User: The target is a CBM2 domain-containing protein from Micromonospora.

Target sequence: MLTASYRLQSADADSIQAELVVRNGTGGPIEWQLDLAFSAEVTGLRASSGPGVSVSIKGGGRYLLSGSKPLAAGVTQTVQLRVSRTGGGDYPLGCVLNGSPCGTG

Starting nanobody, numbered sequentially: QVQLQESGGGLVQAGGSLRLSCAASGTISFIYLMGWYRQAPGKEREFVATIIYFGSTKYADSVKGRFTISRDNAKNTVYLQMNSLKPEDTAVYYCAVQLSWSNPRLYWGQGTQVTVSS

Modelled complex:
């Protein structure tokens, strides 16, 4: 099963640092896309990961993240997130990985 | 803090159609998941259909191909188009919402009666 979790590392009034942990528990390599929805008070998101990750801005605090290459079977990719904001909560309002809800964590 | 108002229920002959609506109001900045559940007399409440903010839908096997869920995010409203209705679909239909992915709490409407006669 392909899964993702959002781990809060720290939060200030104007920023959030968090990790997305994407685990490929399937039997083969898989491309992954992750929709994140924060409140509209989120003004920016930066993501980095050693294997590579790209970010598409969808507007209104919504971002689409994609791994730069297929994630090999049994492998975990950790994505470092830095979120800029003027308000809102520290957790995403929506988190969807390849069409399925992210895990809670 | 969240109030849900279902509408569109009623009496219909088998094979007919109904469209349910549920409008959410109150202090709401985002609704992650909206859905429909139903409860027939003497039975437990059962899942019918859900739709998340990004458009992904899920259906109970008993309604696949006959029911279609949709939502209007600007109106905070969810719809259930029910076609090819059967007497077995007779139940009180409840609207449910989950405000955010990170909080699994469901808020419930008061329900609307759907009665399908043969």
């Amino acid at each position: 099963m392909l899964t993702a979790s959002y781990r809060l590392q720290s939060a200030d009034a104007d920023s959030i640092q968090a990790e997305l942990v994407v685990r490929n528990g399937t039997g083969g390599p898989i491309e992954w896309q992750l929709d994140l929805a924060f409140s509209a008070e989120v003004t920016g998101l930066r993501a980095s990961s050693g294997p590579g990750v790209s970010v598409s801005i969808k507007g209104g605090g919504r971002y689409l993240l994609s791994g730069s290459k297929p994630l090999a079977a049994g492998v975990t990719q950790t994505v470092q997130l830095r979120v800029s904001r003027t308000g809102g909560g520290d957790y995403p309002l929506g988190c969807v990985l390849n069409g399925s809800p992210c895990g809670t964590g | 803090q969240v109030q849900l108002q279902e509408s569109g229920g009623g009496l219909v002959q088998a094979g007919g159609s109904l469209r349910l609506s549920c409008a959410a109001s109150g202090t709401i900045s985002f609704i992650y998941l909206m859905g429909w559940y139903r409860q027939a007399p003497g039975k437990e409440r059962e899942f019918v259909a859900t739709i998340i903010y990004f458009g992904s839908t899920k259906y109970a096997d008993s309604v696949k191909g006959r029911f279609t869920i949709s939502r209007d995010n600007a109106k905070n409203t969810v719809y259930l188009q029910m076609n090819s209705l059967k007497p077995e679909d007779t139940a009180v239909y409840y609207c449910a919402v989950q405000l955010s992915w990170s909080n699994p709490r469901l808020y419930w409407g008061q329900g609307t009666q759907v009665t399908v006669s043969s």

All structures and shifts in binding discussed here are computed predictions, not experimental observations. What does Y32F in the nanobody do?

Expert: Y32F comes out far ahead in the prediction and becomes the parent. In CDR1, Tyr32 rests against only the target's Gly94, whereas Phe32 also reaches Val96 and Pro101. Dropping the hydroxyl probably lets the ring settle more fully onto this nonpolar patch.

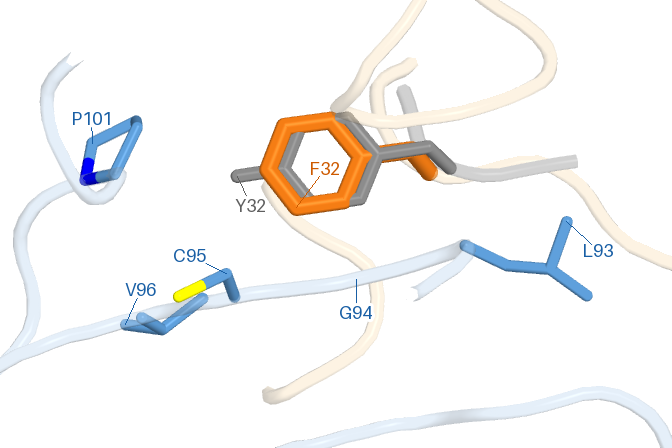
Y32F is shown with the old side chain gray, the new one orange, and target residues, including Gly94, Val96 and Pro101, blue. Throughout, dashed lines are the polar contacts of just the one model drawn; the text counts only contacts that most of the models share.

User: What about I52F+F54H+S100A?

Expert: The calculation favors it, so these changes join Y32F in the parent. Phe52 keeps the contacts of Ile52 with the target's Val96 and Pro101, His54 retains Asp35 and Val96 but leaves Arg62, and Ala100 stays on Leu93. Elsewhere, binder Lys58 gains a hydrogen bond to target Ser100 and binder Ser102 gains one to the target's Pro92 backbone, while binder Ser56 loses its bond to the Gly99 backbone. A polar histidine may suit the acidic Asp35, but this round cannot apportion the credit.

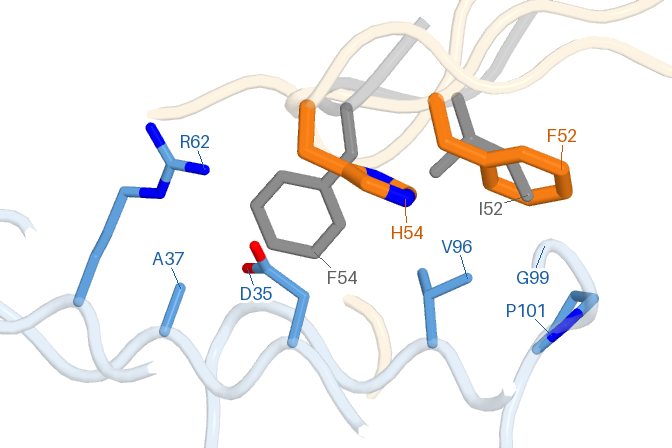
F54H and I52F appear with the target's Asp35, Arg62, Val96 and Pro101.

User: How does F52T+H54F+A100G fare?

Expert: It falls far behind the parent in the prediction. No reliable binding arrangement emerges, so its contacts are unknown. Threonine offers less surface than Phe52 for covering the target's Val96 and Pro101, and glycine removes the methyl group beside target Leu93. Either could matter, as could replacing His54.

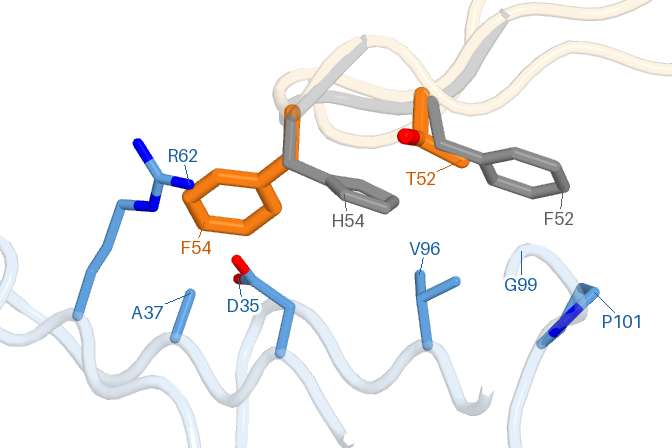
H54F and F52T are overlaid on the parent's pose near the target's Asp35, Val96 and Pro101.

User: And Y53M+S56N+S102T?

Expert: This combination is strongly disfavored by the calculation. The parent's Tyr53 hydrogen bonds to the side chain and backbone of target Asp35 and lies against Ala37, Arg62, Gly94 and Val96. Met53 touches Asp35, Ala37 and Gly94 but makes no such bonds. Asn56 leans on target Gly99, which Ser56 only grazes, and Thr102 keeps target Tyr91 but loses the bond to Pro92. The missing hydrogen bonds are a plausible cause.

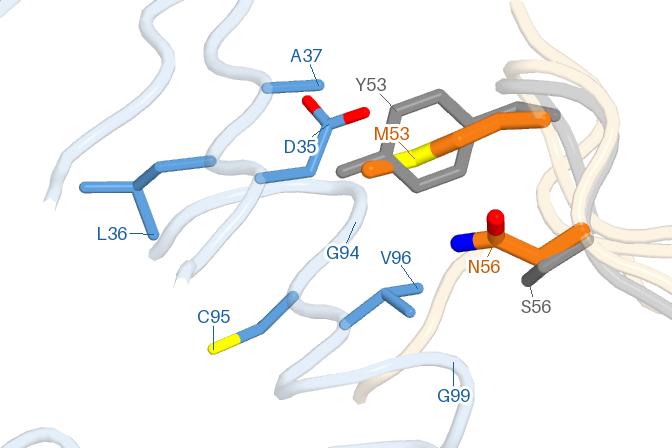
Y53M and S56N are drawn with the target's Asp35, Ala37, Gly94 and Gly99.

User: What happens with F30I+F52R+Y53R?

Expert: It comes out far behind in the prediction, and the nanobody cannot be placed with confidence. The parent's Phe30 covers the target's Ala37, Leu93 and Gly94, while Phe52 and Tyr53 share target Val96. Removing these rings and bringing charges onto a largely nonpolar surface is probably costly, though no single change can be blamed.

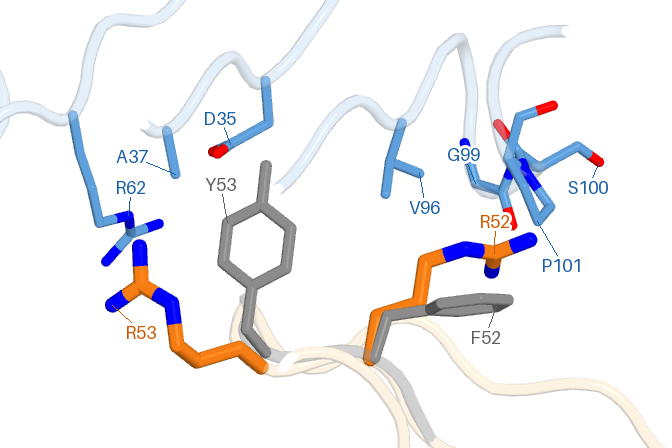
Y53R and F52R are laid onto the parent's pose beside the target's Asp35, Arg62, Val96 and Pro101.

User: What does F32L do alone?

Expert: The calculation disfavors it heavily and finds no dependable complex. Leucine is still hydrophobic, so that property alone seems insufficient here. The target's Gly94, Val96 and Pro101 may need the reach and flat face of Phe32.

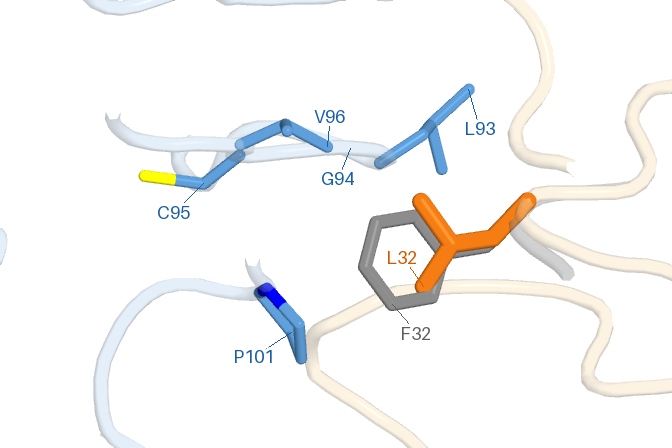
F32L is shown near the target's Gly94, Val96 and Pro101.

User: How about F30R?

Expert: F30R lands far behind in the prediction, without a trustworthy placement. Phe30 lies over the target's Ala37, Leu93 and Gly94, none of which offers a countercharge. Arginine there would likely give up both ring packing and contact with water for little return.

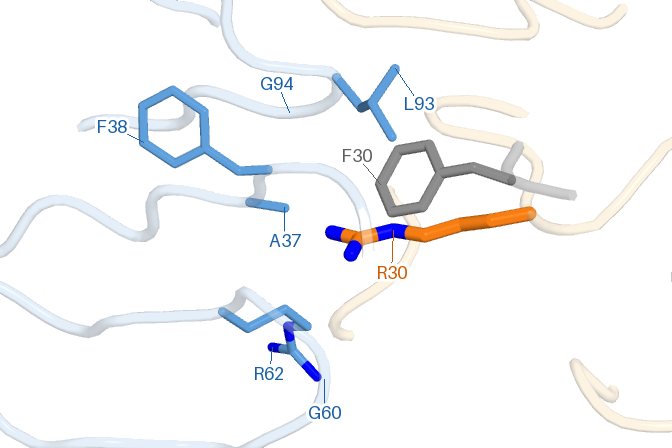
F30R is superimposed on the parent's pose by the target's Ala37, Arg62, Leu93 and Gly94.

User: Where does F32Y+F52P+H54F stand?

Expert: It is strongly disfavored by the calculation. Tyr32 hydrogen bonds to the backbone of the target's Cys95 and Cys102 but leaves Val96 and Pro101. Pro52 keeps only target Pro101, and Phe54 spreads onto target Ala37, Arg62 and Gly94. Binder Ser56 gains a backbone bond with target Gly99, while binder Tyr53 loses its hold on Asp35 entirely. The new hydrogen bonds apparently do not repay what is displaced.

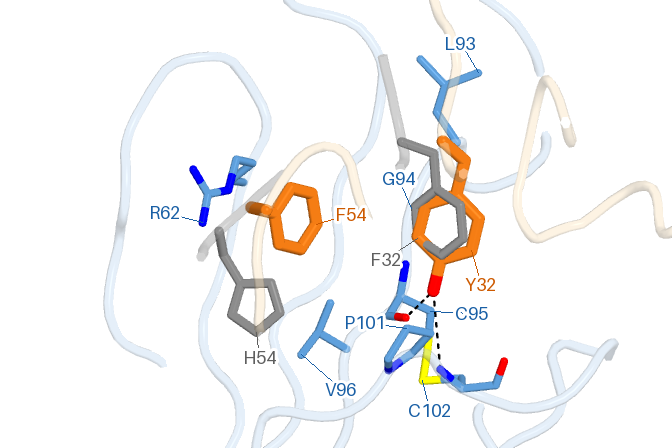
F32Y and H54F appear with the target's Arg62, Gly94, Cys95, Val96 and Cys102.

User: What comes of F30Y+F32W+W101M?

Expert: The prediction puts it far behind, with no settled binding mode. In the parent, Trp101 of CDR3 nestles against the target's Tyr6, Pro92, Gly94, Cys95 and Cys102, hydrogen bonds to the Cys102 backbone, and pairs its own backbone with that of Leu93. Methionine probably cannot replace that broad ring, but the enlarged CDR1 side chains could also be responsible.

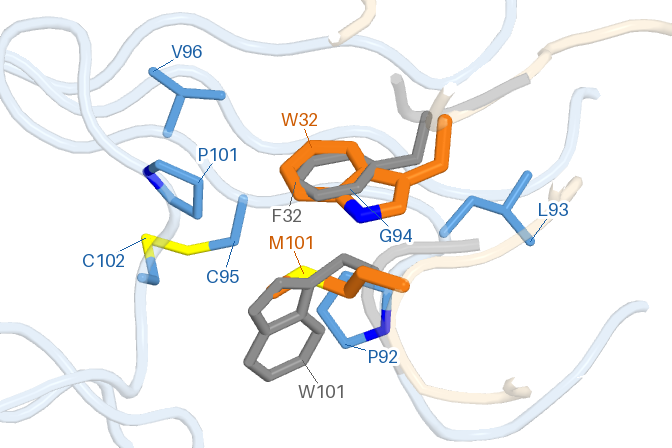
W101M and F32W are pictured with the target's Pro92, Gly94, Val96 and Cys102.

User: And F30L+Y53L+H54L?

Expert: The calculation disfavors this set by a wide margin. Its contacts cannot be read reliably. Leucine side chains lack the flat faces of the rings they replace and cannot reproduce the hydrogen bonds from Tyr53 to target Asp35, so both shape and polarity may suffer.

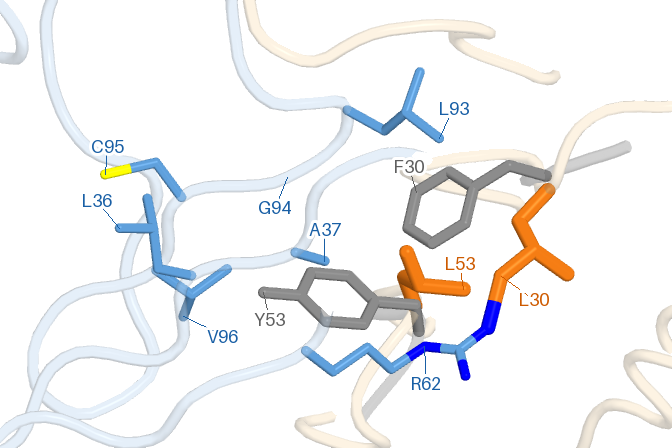
Y53L and F30L are shown among the target's Ala37, Arg62, Leu93 and Val96.

User: What is the effect of Y53G?

Expert: It comes out far behind the parent in the prediction. Gly53 makes no lasting contact, giving up the tyrosine's bonds to target Asp35 and its packing across Ala37, Arg62, Gly94 and Val96. Binder Ser102 also loses its bond to target Pro92. This suggests that Tyr53 steadies the interface beyond its own loop, although glycine's flexibility may contribute.

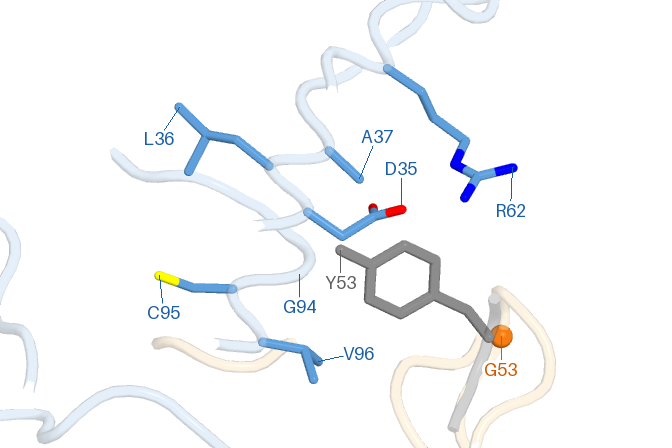
Y53G is drawn beside the target's Asp35, Ala37, Arg62 and Val96.

User: How does F32W+F52V+A100P compare?

Expert: It is sharply disfavored by the calculation, which leaves its position on the target uncertain. Tryptophan may crowd the target's Val96 and Pro101, valine may cover them too thinly, and proline may distort CDR3 beside target Leu93. This round cannot separate those possibilities.

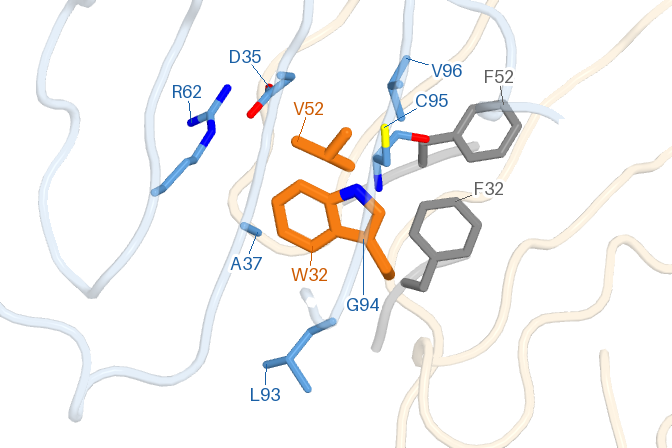
F32W and F52V appear near the target's Leu93, Gly94 and Val96.

User: What about F30H?

Expert: F30H ends up far behind in the prediction and yields no convincing complex. Histidine keeps a flat ring but is smaller and more polar than phenylalanine. Taken with F30R, this suggests that the target's Ala37, Leu93 and Gly94 prefer a nonpolar partner.

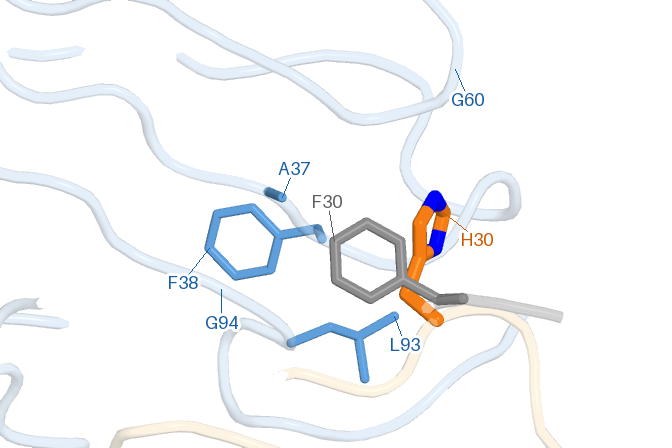
F30H is shown with the target's Ala37, Leu93 and Gly94.

User: And H54F by itself?

Expert: The calculation disfavors it. His54 touches the target's Asp35 and Val96, whereas Phe54 touches Asp35 and Arg62. Next door, binder Tyr53 loses its bond to the Asp35 side chain and its contact with Val96, so histidine may help by letting that tyrosine sit well. This reversal isolates one change from the second round and supports His54 in the present parent.

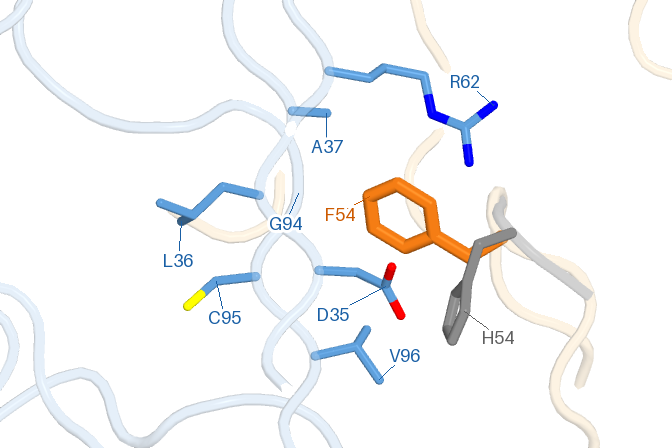
H54F is pictured beside the target's Asp35, Arg62 and Val96.

User: What does F32L+F52Y+Y53F give?

Expert: It comes out far behind in the prediction, with no clear placement. Phe53 lacks the hydroxyl that tyrosine can offer target Asp35, and Tyr52 adds one near the target's nonpolar Val96 and Pro101. However, F32L alone is already heavily disfavored, so little can be concluded about either hydroxyl.

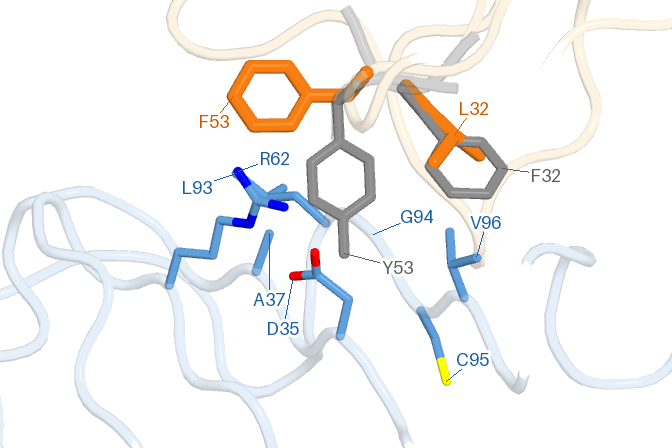
Y53F and F32L are drawn with the target's Asp35, Arg62, Gly94 and Val96.

User: How does F32G do?

Expert: The calculation strongly disfavors it, and no credible arrangement results. Glycine removes the whole side chain that meets the target's Gly94, Val96 and Pro101, probably leaving a gap and loosening CDR1.

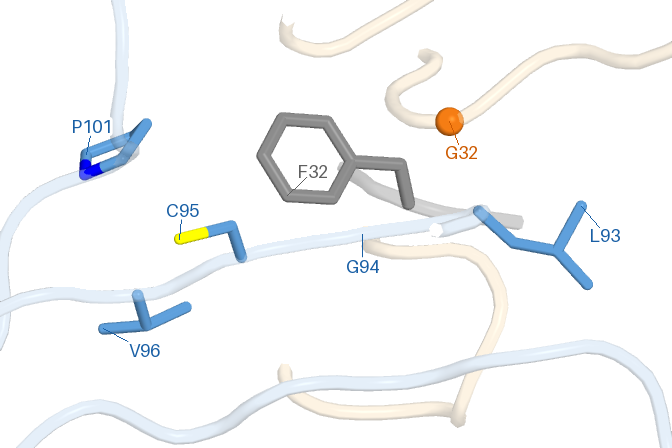
F32G appears next to the target's Gly94, Val96 and Pro101.

User: What happens with K58N?

Expert: The prediction places it far behind the parent and cannot position it reliably. Binder Lys58 rests against target Ser100 and hydrogen bonds to it, and asparagine may be too short to do so. That small contact does not fully explain so large a setback.

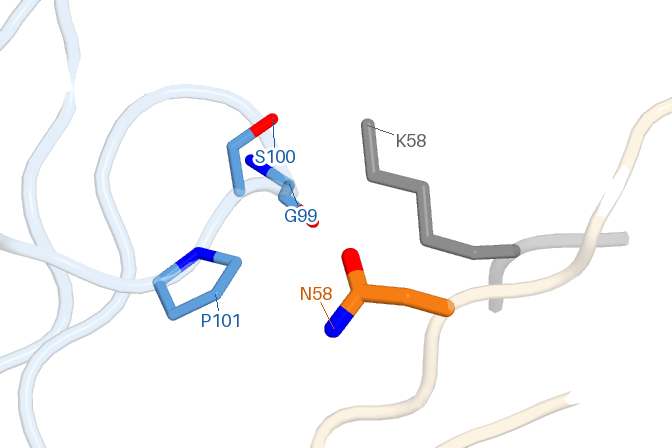
K58N is shown with the target's Gly99, Ser100 and Pro101.

User: Which design is best overall?

Expert: The parent from the second round, carrying Y32F+I52F+F54H+S100A. It comes out far ahead of the start in the prediction, and its interface is modelled with moderate confidence.

Its sequence: QVQLQESGGGLVQAGGSLRLSCAASGTISFIFLMGWYRQAPGKEREFVATIFYHGSTKYADSVKGRFTISRDNAKNTVYLQMNSLKPEDTAVYYCAVQLAWSNPRLYWGQGTQVTVSS

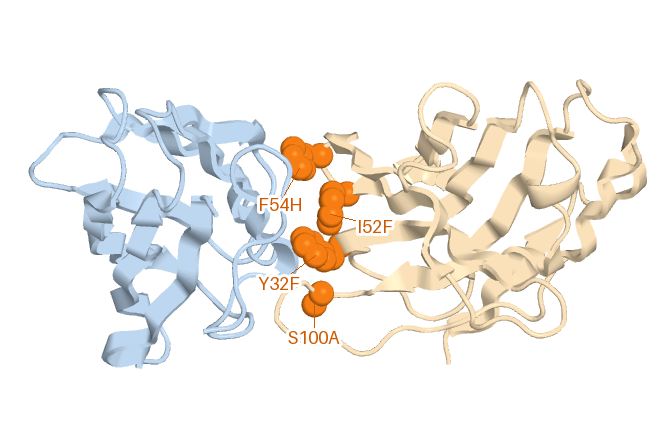
The whole complex shows the target in pale blue and the nanobody in pale orange, with side chains that differ from the start as orange spheres.

User: What does this target want from a binder?

Expert: The predictions favor aromatic rings over the target's exposed strands and adjoining loops: binder Phe30 on Ala37, Leu93 and Gly94, and binder Phe32 and Phe52 on Val96 and Pro101. Binder Trp101 lies across the target's Tyr6, Cys95 and Cys102, with the small Ala100 beside Leu93. Positions 52, 100 and 101 are never changed alone, so their requirements are less certain.

Around that core, the predictions favor particular polar partners: binder Tyr53 bonded to target Asp35, His54 alongside it, and the long Lys58 reaching target Ser100. They disfavor arginine or histidine at binder position 30, a smaller side chain or an added hydroxyl at 32, removal of the side chain at 53, phenylalanine at 54 and asparagine at 58. Variants that gain contacts while loosening the hold of Tyr53 on target Asp35 also come out behind.